Engineer: What surface of the target does this nanobody cover?

Analyst: A mostly helical patch, with adjoining loops, on a peroxiredoxin from unclassified Candidatus Aminicenantes. Every structure and binding verdict here comes from computation, not experiment.

Engineer: The target sequence is MAKKMVLALASSGVEKLTVGGIILSGAVAQDMEVKVFLLLGGAYAFRKDVADKIQDPGEAHYNKEELLNGFQRANVPYWLDYYKQAKELGNVTFLLCGTAGKIWISDKPEDFVDLVDEVCGIGEYISSIEEADFHIII

The starting nanobody is QVQLQESGGGLVQAGGSLRLSCAASGYTISNFLTGWYRQAPGKEREFVAAILFFGPIKYADSVKGRFTISRDNAKNTVYLQMNSLKPEDTAVYYCAAINLSRGKYDYWGQGTQVTVSS

Predicted structure:
Amino acid sequence: MAKKMVLALASSGVEKLTVGGIILSGAVAQDMEVKVFLLLGGAYAFRKDVADKIQDPGEAHYNKEELLNGFQRANVPYWLDYYKQAKELGNVTFLLCGTAGKIWISDKPEDFVDLVDEVCGIGEYISSIEEADFHIII
Amino acid sequence: QVQLQESGGGLVQAGGSLRLSCAASGYTISNFLTGWYRQAPGKEREFVAAILFFGPIKYADSVKGRFTISRDNAKNTVYLQMNSLKPEDTAVYYCAAINLSRGKYDYWGQGTQVTVSS
């Protein structure tokens, strides 16, 4: 049976979103079933009007220019590309926390990038963790 | 302009091996999602293998343990080593480089025929 991962995106810092994407790529390569939960920071980052414009680190003491130059040197793609790749090649479901969506704009999937599959509440998140082999929150 | 050229196809008996090559020009191959797809007559094109961003490798279930994808960045070339070939592997094999950012076009080679006889 395929192993199950819950990946919760709670941050909108570019470094956090990138790490989440790298982890997701590894899970996809191992044929895991992954649910990606968009919590507060993830819900912000996945807005249609935001997703292609995130370059700021979430960690206050990081030097932004140094981080972005490092990404370029290491051939790290834009953070969103990892999630698009995962949807194309993997068994990945993106779930928007309805409350988190409403905090920023709405609980309507059409206000978010096309990757978003479902809207959910905290009950579904907790139930999914209970069933998962791996749970990671970033 | 991105160009992809497949080579290495041919006729082989069941149980045999072939190595496909995909030479890329017009870009650095490590900057794209790079992989192999195949299409048998009358069927839809299907995923075979890919090297994901940051290096993880994914295979279709039907080829796991038999096929190996690899990349030589110095030659800007992606390979597909196909072992233990079966008649159902008969197809045109396509190399693809996919840029998922901002709705950019996918790039496909012309294809190379692989025919596996009984």

Numbering runs sequentially along each chain, without an antibody scheme. Where do they meet?

Analyst: Binder L33 in CDR1, framework F47, L52 and F53 in CDR2, and L100 in CDR3 gather around target Q85 and L89. Binder K58 and K64 form salt bridges with target D31.

Engineer: What does L100F+S101R do in CDR3?

Analyst: It is predicted to be beneficial and becomes the current lead. F100 keeps the backbone hydrogen bond to target K84, and its larger side chain reaches E88. R101 trades a hydrogen bond to target D81 for a salt bridge with target D52 and contact with Y78. Binder K104 also pairs with target E88. Either substitution could be responsible.

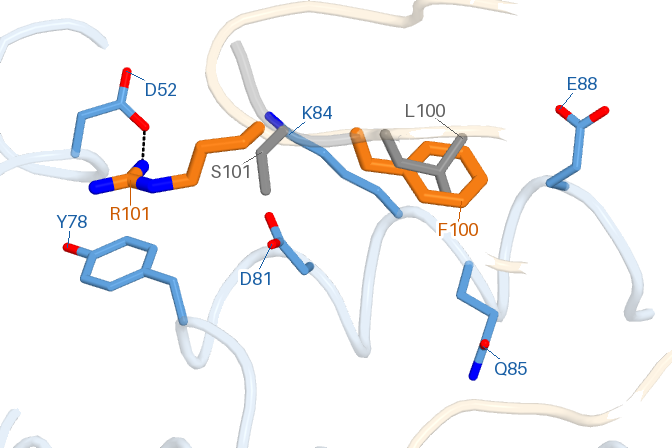
L100F+S101R beside target D52, Y78, D81, K84, Q85 and E88, with old side chains gray, new ones orange and target residues blue. Here and below, any dashes link polar atoms that lie close in one sampled model; a bond that most other predictions lack is treated as absent in the text.

Engineer: And I57H+F100T+R101D+G103R?

Analyst: Strongly deleterious, by prediction, with no reliable placement on the target. Binder I57 and G103 only graze it, so the likelier problems are losing the F100 ring and putting an acid near target D52.

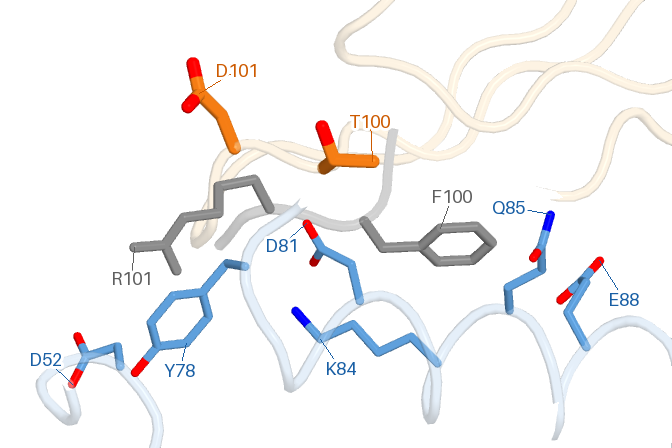
F100T+R101D near target D52, Y78, D81, K84, Q85 and E88.

Engineer: What about A50R+R101N?

Analyst: The prediction is severely deleterious, and the binding mode becomes uncertain. Asparagine cannot keep the salt bridge to target D52, while arginine may crowd CDR2 where A50 just brushes target L89.

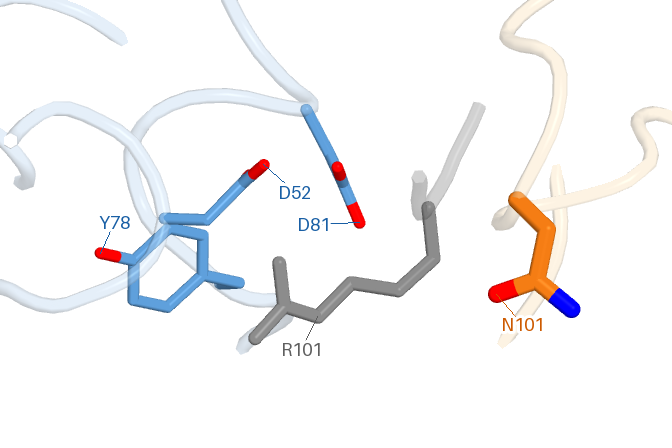
R101N overlaid on the lead's pose, near target D52, Y78 and D81.

Engineer: How does P56A+I98T fare?

Analyst: It is predicted to be highly deleterious. In CDR2, P56 rests against target S25 and G26, whereas alanine only skims S25 and A29. In CDR3, T98 loses a faint contact with target E88. Binder L52 and R101 also shed contacts, so proline may help hold the pose.

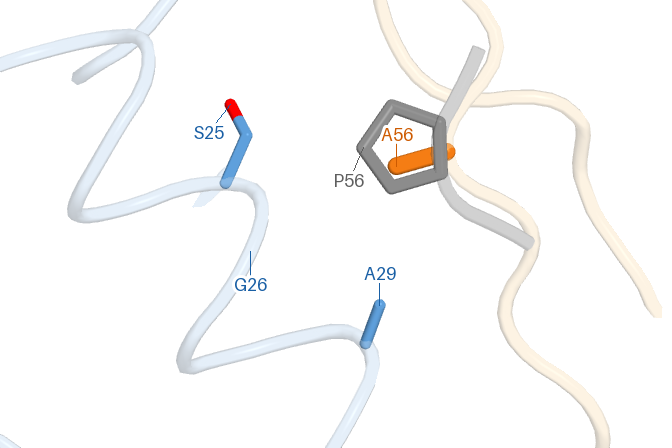
P56A beside target S25, G26 and A29.

Engineer: Take I57L+Y59T+F100Y.

Analyst: That variant is predicted to be deleterious, although Y100 adds a hydrogen bond to target E88 and contact with D81. In CDR2, L57 still grazes target A29, T59 loses a light touch on D31, and K58 shifts from target L89 to V28. The contacts give no clear cause.

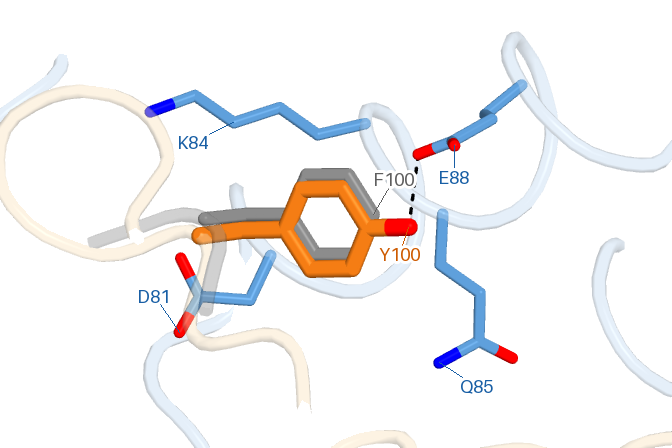
F100Y beside target D81, K84, Q85 and E88.

Engineer: What happens with L52F+F53Y+F100Y+R102E?

Analyst: A large deleterious effect is predicted, with no dependable pose. Binder L52 nestles among target S25, V28, A29, Q85 and L89, and F53 lies against P77, D81, Y82 and Q85. Enlarging both may overfill that space, though the CDR3 substitutions could contribute.

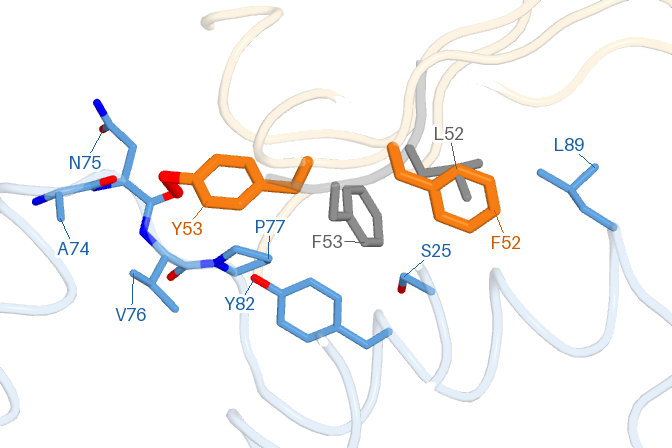
F53Y+L52F near target S25, A74, N75, V76, P77, Y82 and L89.

Engineer: And F53Y+F100D+R101L+R102G?

Analyst: This is also predicted to be strongly deleterious, leaving the complex unresolved. It removes the F100 ring and the R101 charge, and D100 would bring an acid close to target E88. With so much altered, F53Y cannot be judged alone.

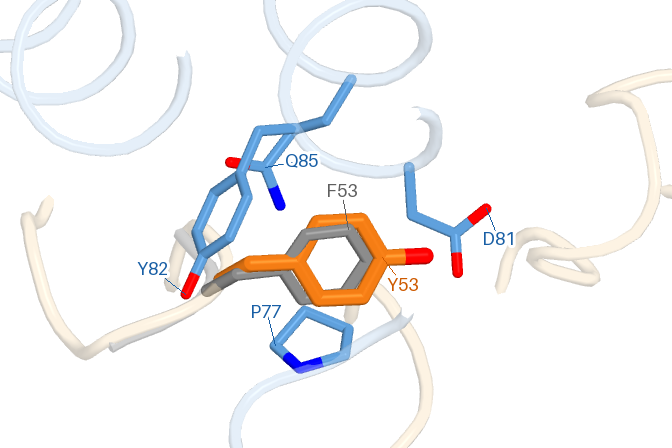
F53Y near target P77, D81, Y82 and Q85.

Engineer: What does L33K+F54W bring?

Analyst: A sharply deleterious prediction and no trustworthy pose. Binder L33 covers target Q85 and L89, where a charge may be costly to bury. Tryptophan also adds bulk where binder F54 meets target V76.

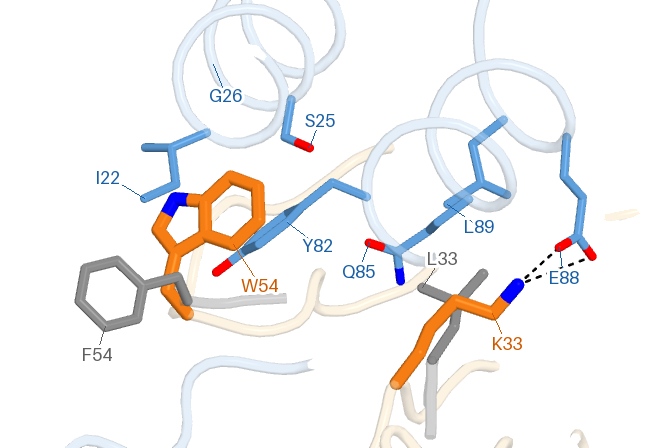
F54W+L33K near target I22, S25, G26, Y82, Q85, E88 and L89.

Engineer: How about K58M+K104H?

Analyst: It is predicted to be very deleterious, without a settled placement. Binder K58 pairs with target D31, and K104 with target E88. Methionine is uncharged and histidine mostly so, which probably forfeits both salt bridges.

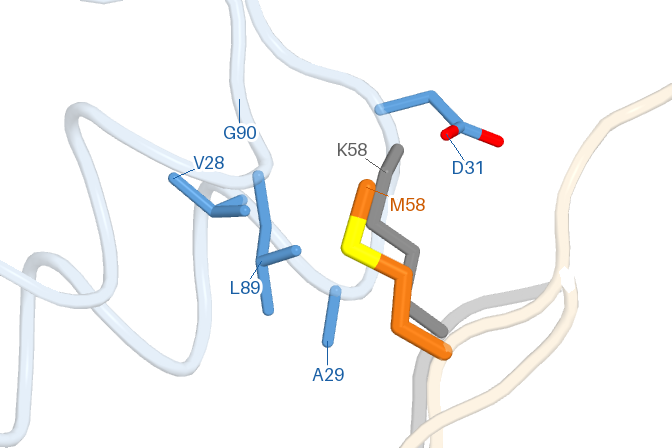
K58M near target V28, A29, D31, L89 and G90.

Engineer: Consider F100Y+G103A.

Analyst: The predicted effect is deleterious. Y100 again hydrogen bonds to target E88, binder K58 again leaves target L89 for V28, and A103 loses glycine's light touch on K84. The repetition suggests the hydroxyl nudges the pose unhelpfully, but tyrosine never appears alone.

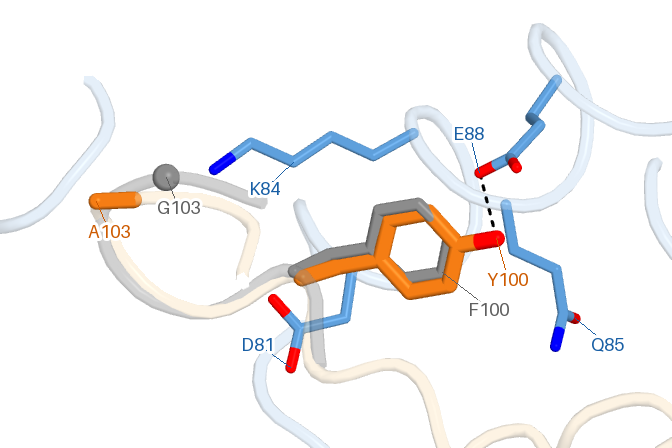
F100Y+G103A beside target D81, K84, Q85 and E88.

Engineer: What of L52V+Y59R?

Analyst: Markedly deleterious, according to the prediction. Of leucine's partners, V52 retains only target Q85, and binder P56 loses target S25. R59 finds no lasting contact, even with target D31 nearby. Valine is probably too short to bridge the two helices.

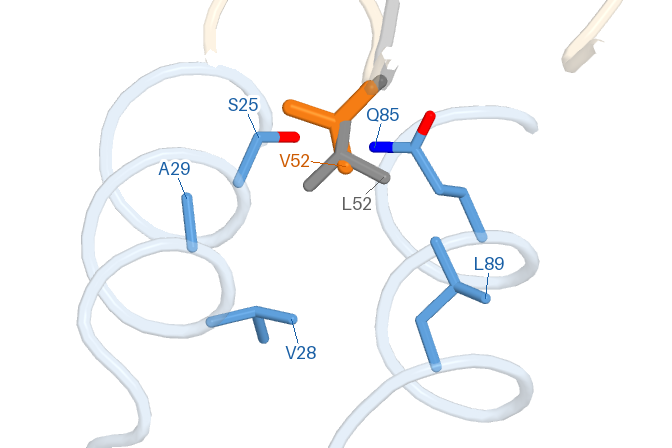
L52V beside target S25, V28, A29, Q85 and L89.

Engineer: And L52Y+F100Y+R102I?

Analyst: The variant is predicted to be heavily deleterious, and its pose is unreliable. Binder R102 only skims the target, and other F100Y variants keep a pose, so suspicion falls on a ring at binder position 52 crowding the helices.

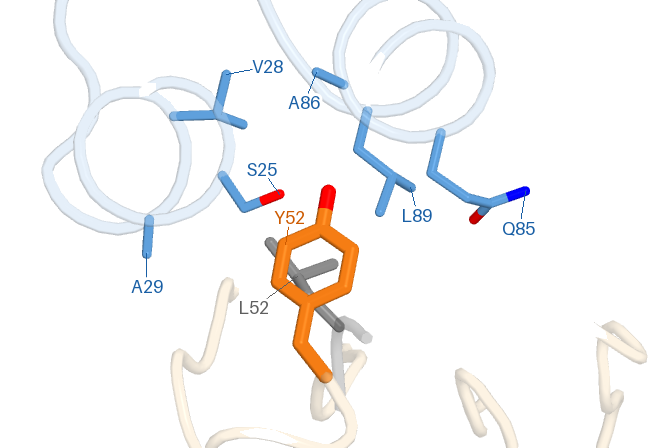
L52Y near target S25, V28, A29, Q85, A86 and L89.

Engineer: Where does T34N+F54G+R102G land?

Analyst: It is predicted to be beneficial, and all three substitutions enter the current lead. CDR1 position 34 has no lasting target contact either way, G54 gives up target V76, and G102 only grazes K84. The contacts do not explain the gain, though glycines might let the loops settle more easily.

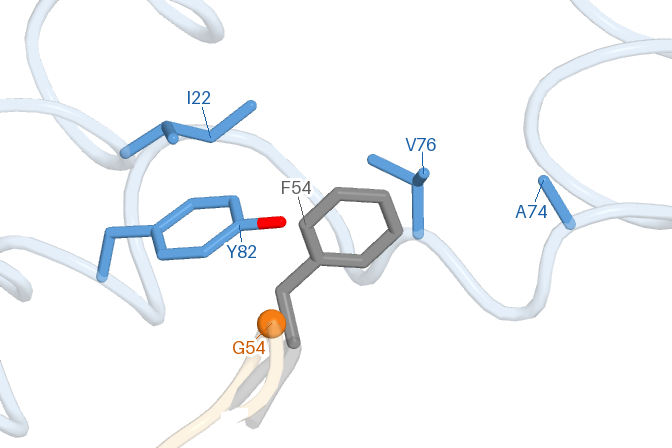
F54G near target I22, A74, V76 and Y82.

Engineer: What does L52V+R101W do to that lead?

Analyst: Prediction makes it strongly deleterious, with no credible pose. Valine again shortens the side chain reaching target V28 and A29. Binder R101, now lying against target Y78 and D81, becomes a bulky, uncharged residue that may suit this acidic edge poorly.

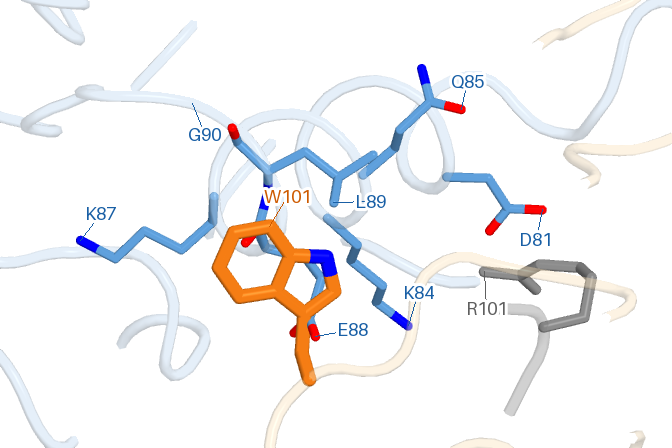
R101W overlaid on the lead's pose, with target D81, K84, Q85, K87, E88, L89 and G90.

Engineer: How does L52Q+F53L compare?

Analyst: The pair is predicted to be beneficial and is carried forward. Q52, with a reach similar to leucine's, exchanges target V28 and A29 for S25 and L89, and hydrogen bonds to the S25 backbone. L53 loses target P77 and Y82 but keeps D81 and the backbone hydrogen bond to Q85. Binder A50 and I98 close in on target L89 and E88, respectively. The credit cannot be divided.

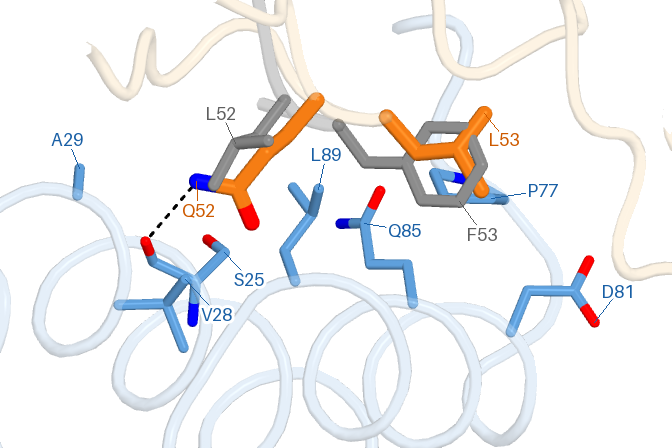
L52Q+F53L beside target S25, V28, A29, P77, D81, Q85 and L89.

Engineer: And F100R+G103Q?

Analyst: A steeply deleterious result is predicted, with no convincing placement. Binder F100 lies across target D81, K84, Q85 and E88. Arginine may match that surface poorly and repel K84, while glutamine adds bulk near the same lysine.

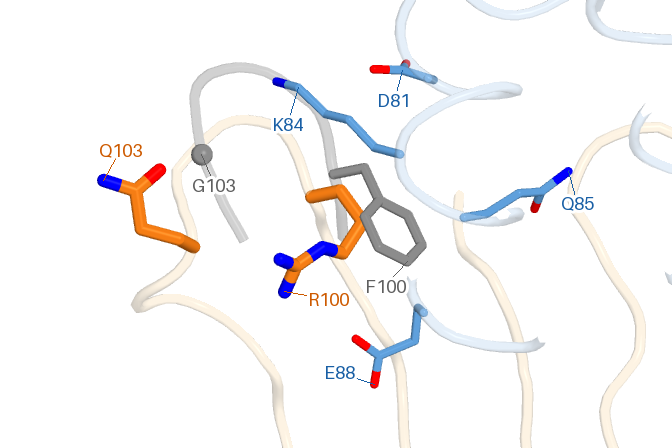
F100R+G103Q near target D81, K84, Q85 and E88.

Engineer: What about S30D+Q52L+I57L+D106T?

Analyst: This combination is predicted to be beneficial and becomes the current lead. In CDR1, D30 gains a hydrogen bond to target N75. In CDR3, T106 removes a negative charge near target E88, plausibly easing repulsion. L52 drops the S25 hydrogen bond but regains target V28 and A29, and L57 still grazes A29. Binder L53 recovers target Y82, while the A50 and I98 contacts fade. Leucine's return alongside other substitutions does not show that it beats glutamine.

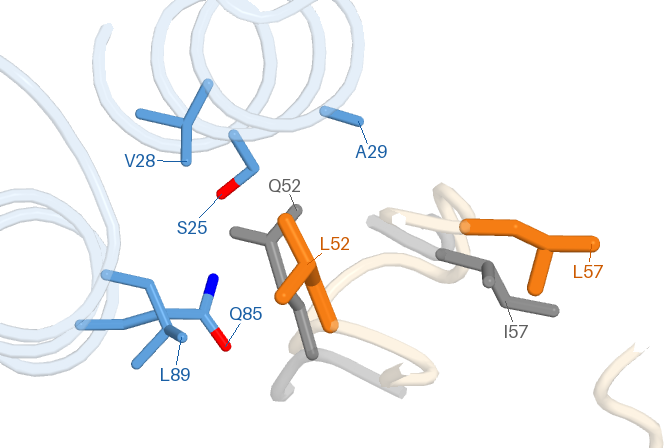
Q52L+I57L beside target S25, V28, A29, Q85 and L89.

Engineer: How does L33G+R101G turn out?

Analyst: It is predicted to be strongly deleterious. G33 loses target L89 and only brushes Q85. G101 abandons salt bridges with target D52 and D81, plus contact with Y78. Binder F100 also loses its backbone hydrogen bond to target K84, and a new contact between binder N99 and target Q85 apparently cannot compensate.

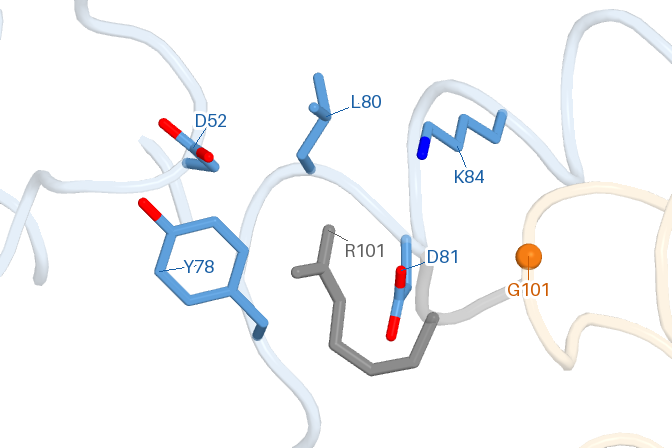
R101G near target D52, Y78, L80, D81 and K84.

Engineer: Which design comes out best overall?

Analyst: The current lead, which is predicted to be far better than the start and has a confidently modelled interface. It carries S30D+T34N+F53L+F54G+I57L+L100F+S101R+R102G+D106T.

Its sequence is QVQLQESGGGLVQAGGSLRLSCAASGYTIDNFLNGWYRQAPGKEREFVAAILLGGPLKYADSVKGRFTISRDNAKNTVYLQMNSLKPEDTAVYYCAAINFRGGKYTYWGQGTQVTVSS

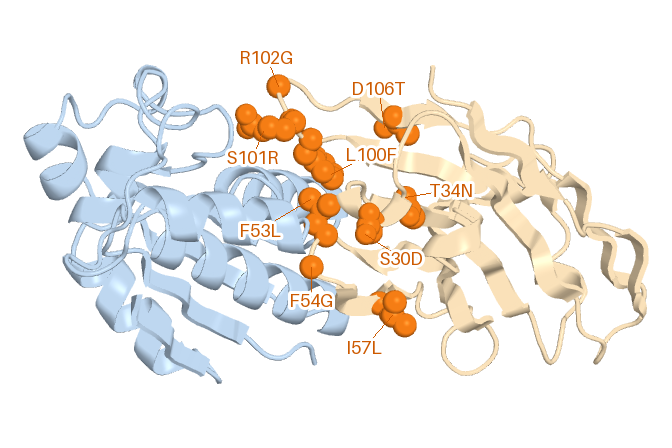
The whole final complex, target pale blue and binder pale orange, with side chains that differ from the start as orange spheres.

Engineer: So what does this target want from a binder?

Analyst: The predictions favor a hydrophobic center around target Q85 and L89, built from binder L33, F47, L52 and L53, with P56 against target S25 and G26. Position 52 suits leucine or glutamine, and 53 suits leucine or phenylalanine. F100 covers the helix from target D81 to E88.

Around that center, they favor positive side chains facing target acids: binder K58 and K64 at D31, R101 at D52 and D81, and K104 at E88. Binder D30 offers target N75 a hydrogen bond, and glycine is acceptable at binder 54 and 102.

They disfavor valine or rings at binder 52, lysine or glycine at 33, and replacing P56, F100 or those positive residues. An acid beside target E88 also looks best avoided. Because the substitutions always come in groups, each single-position preference remains an inference.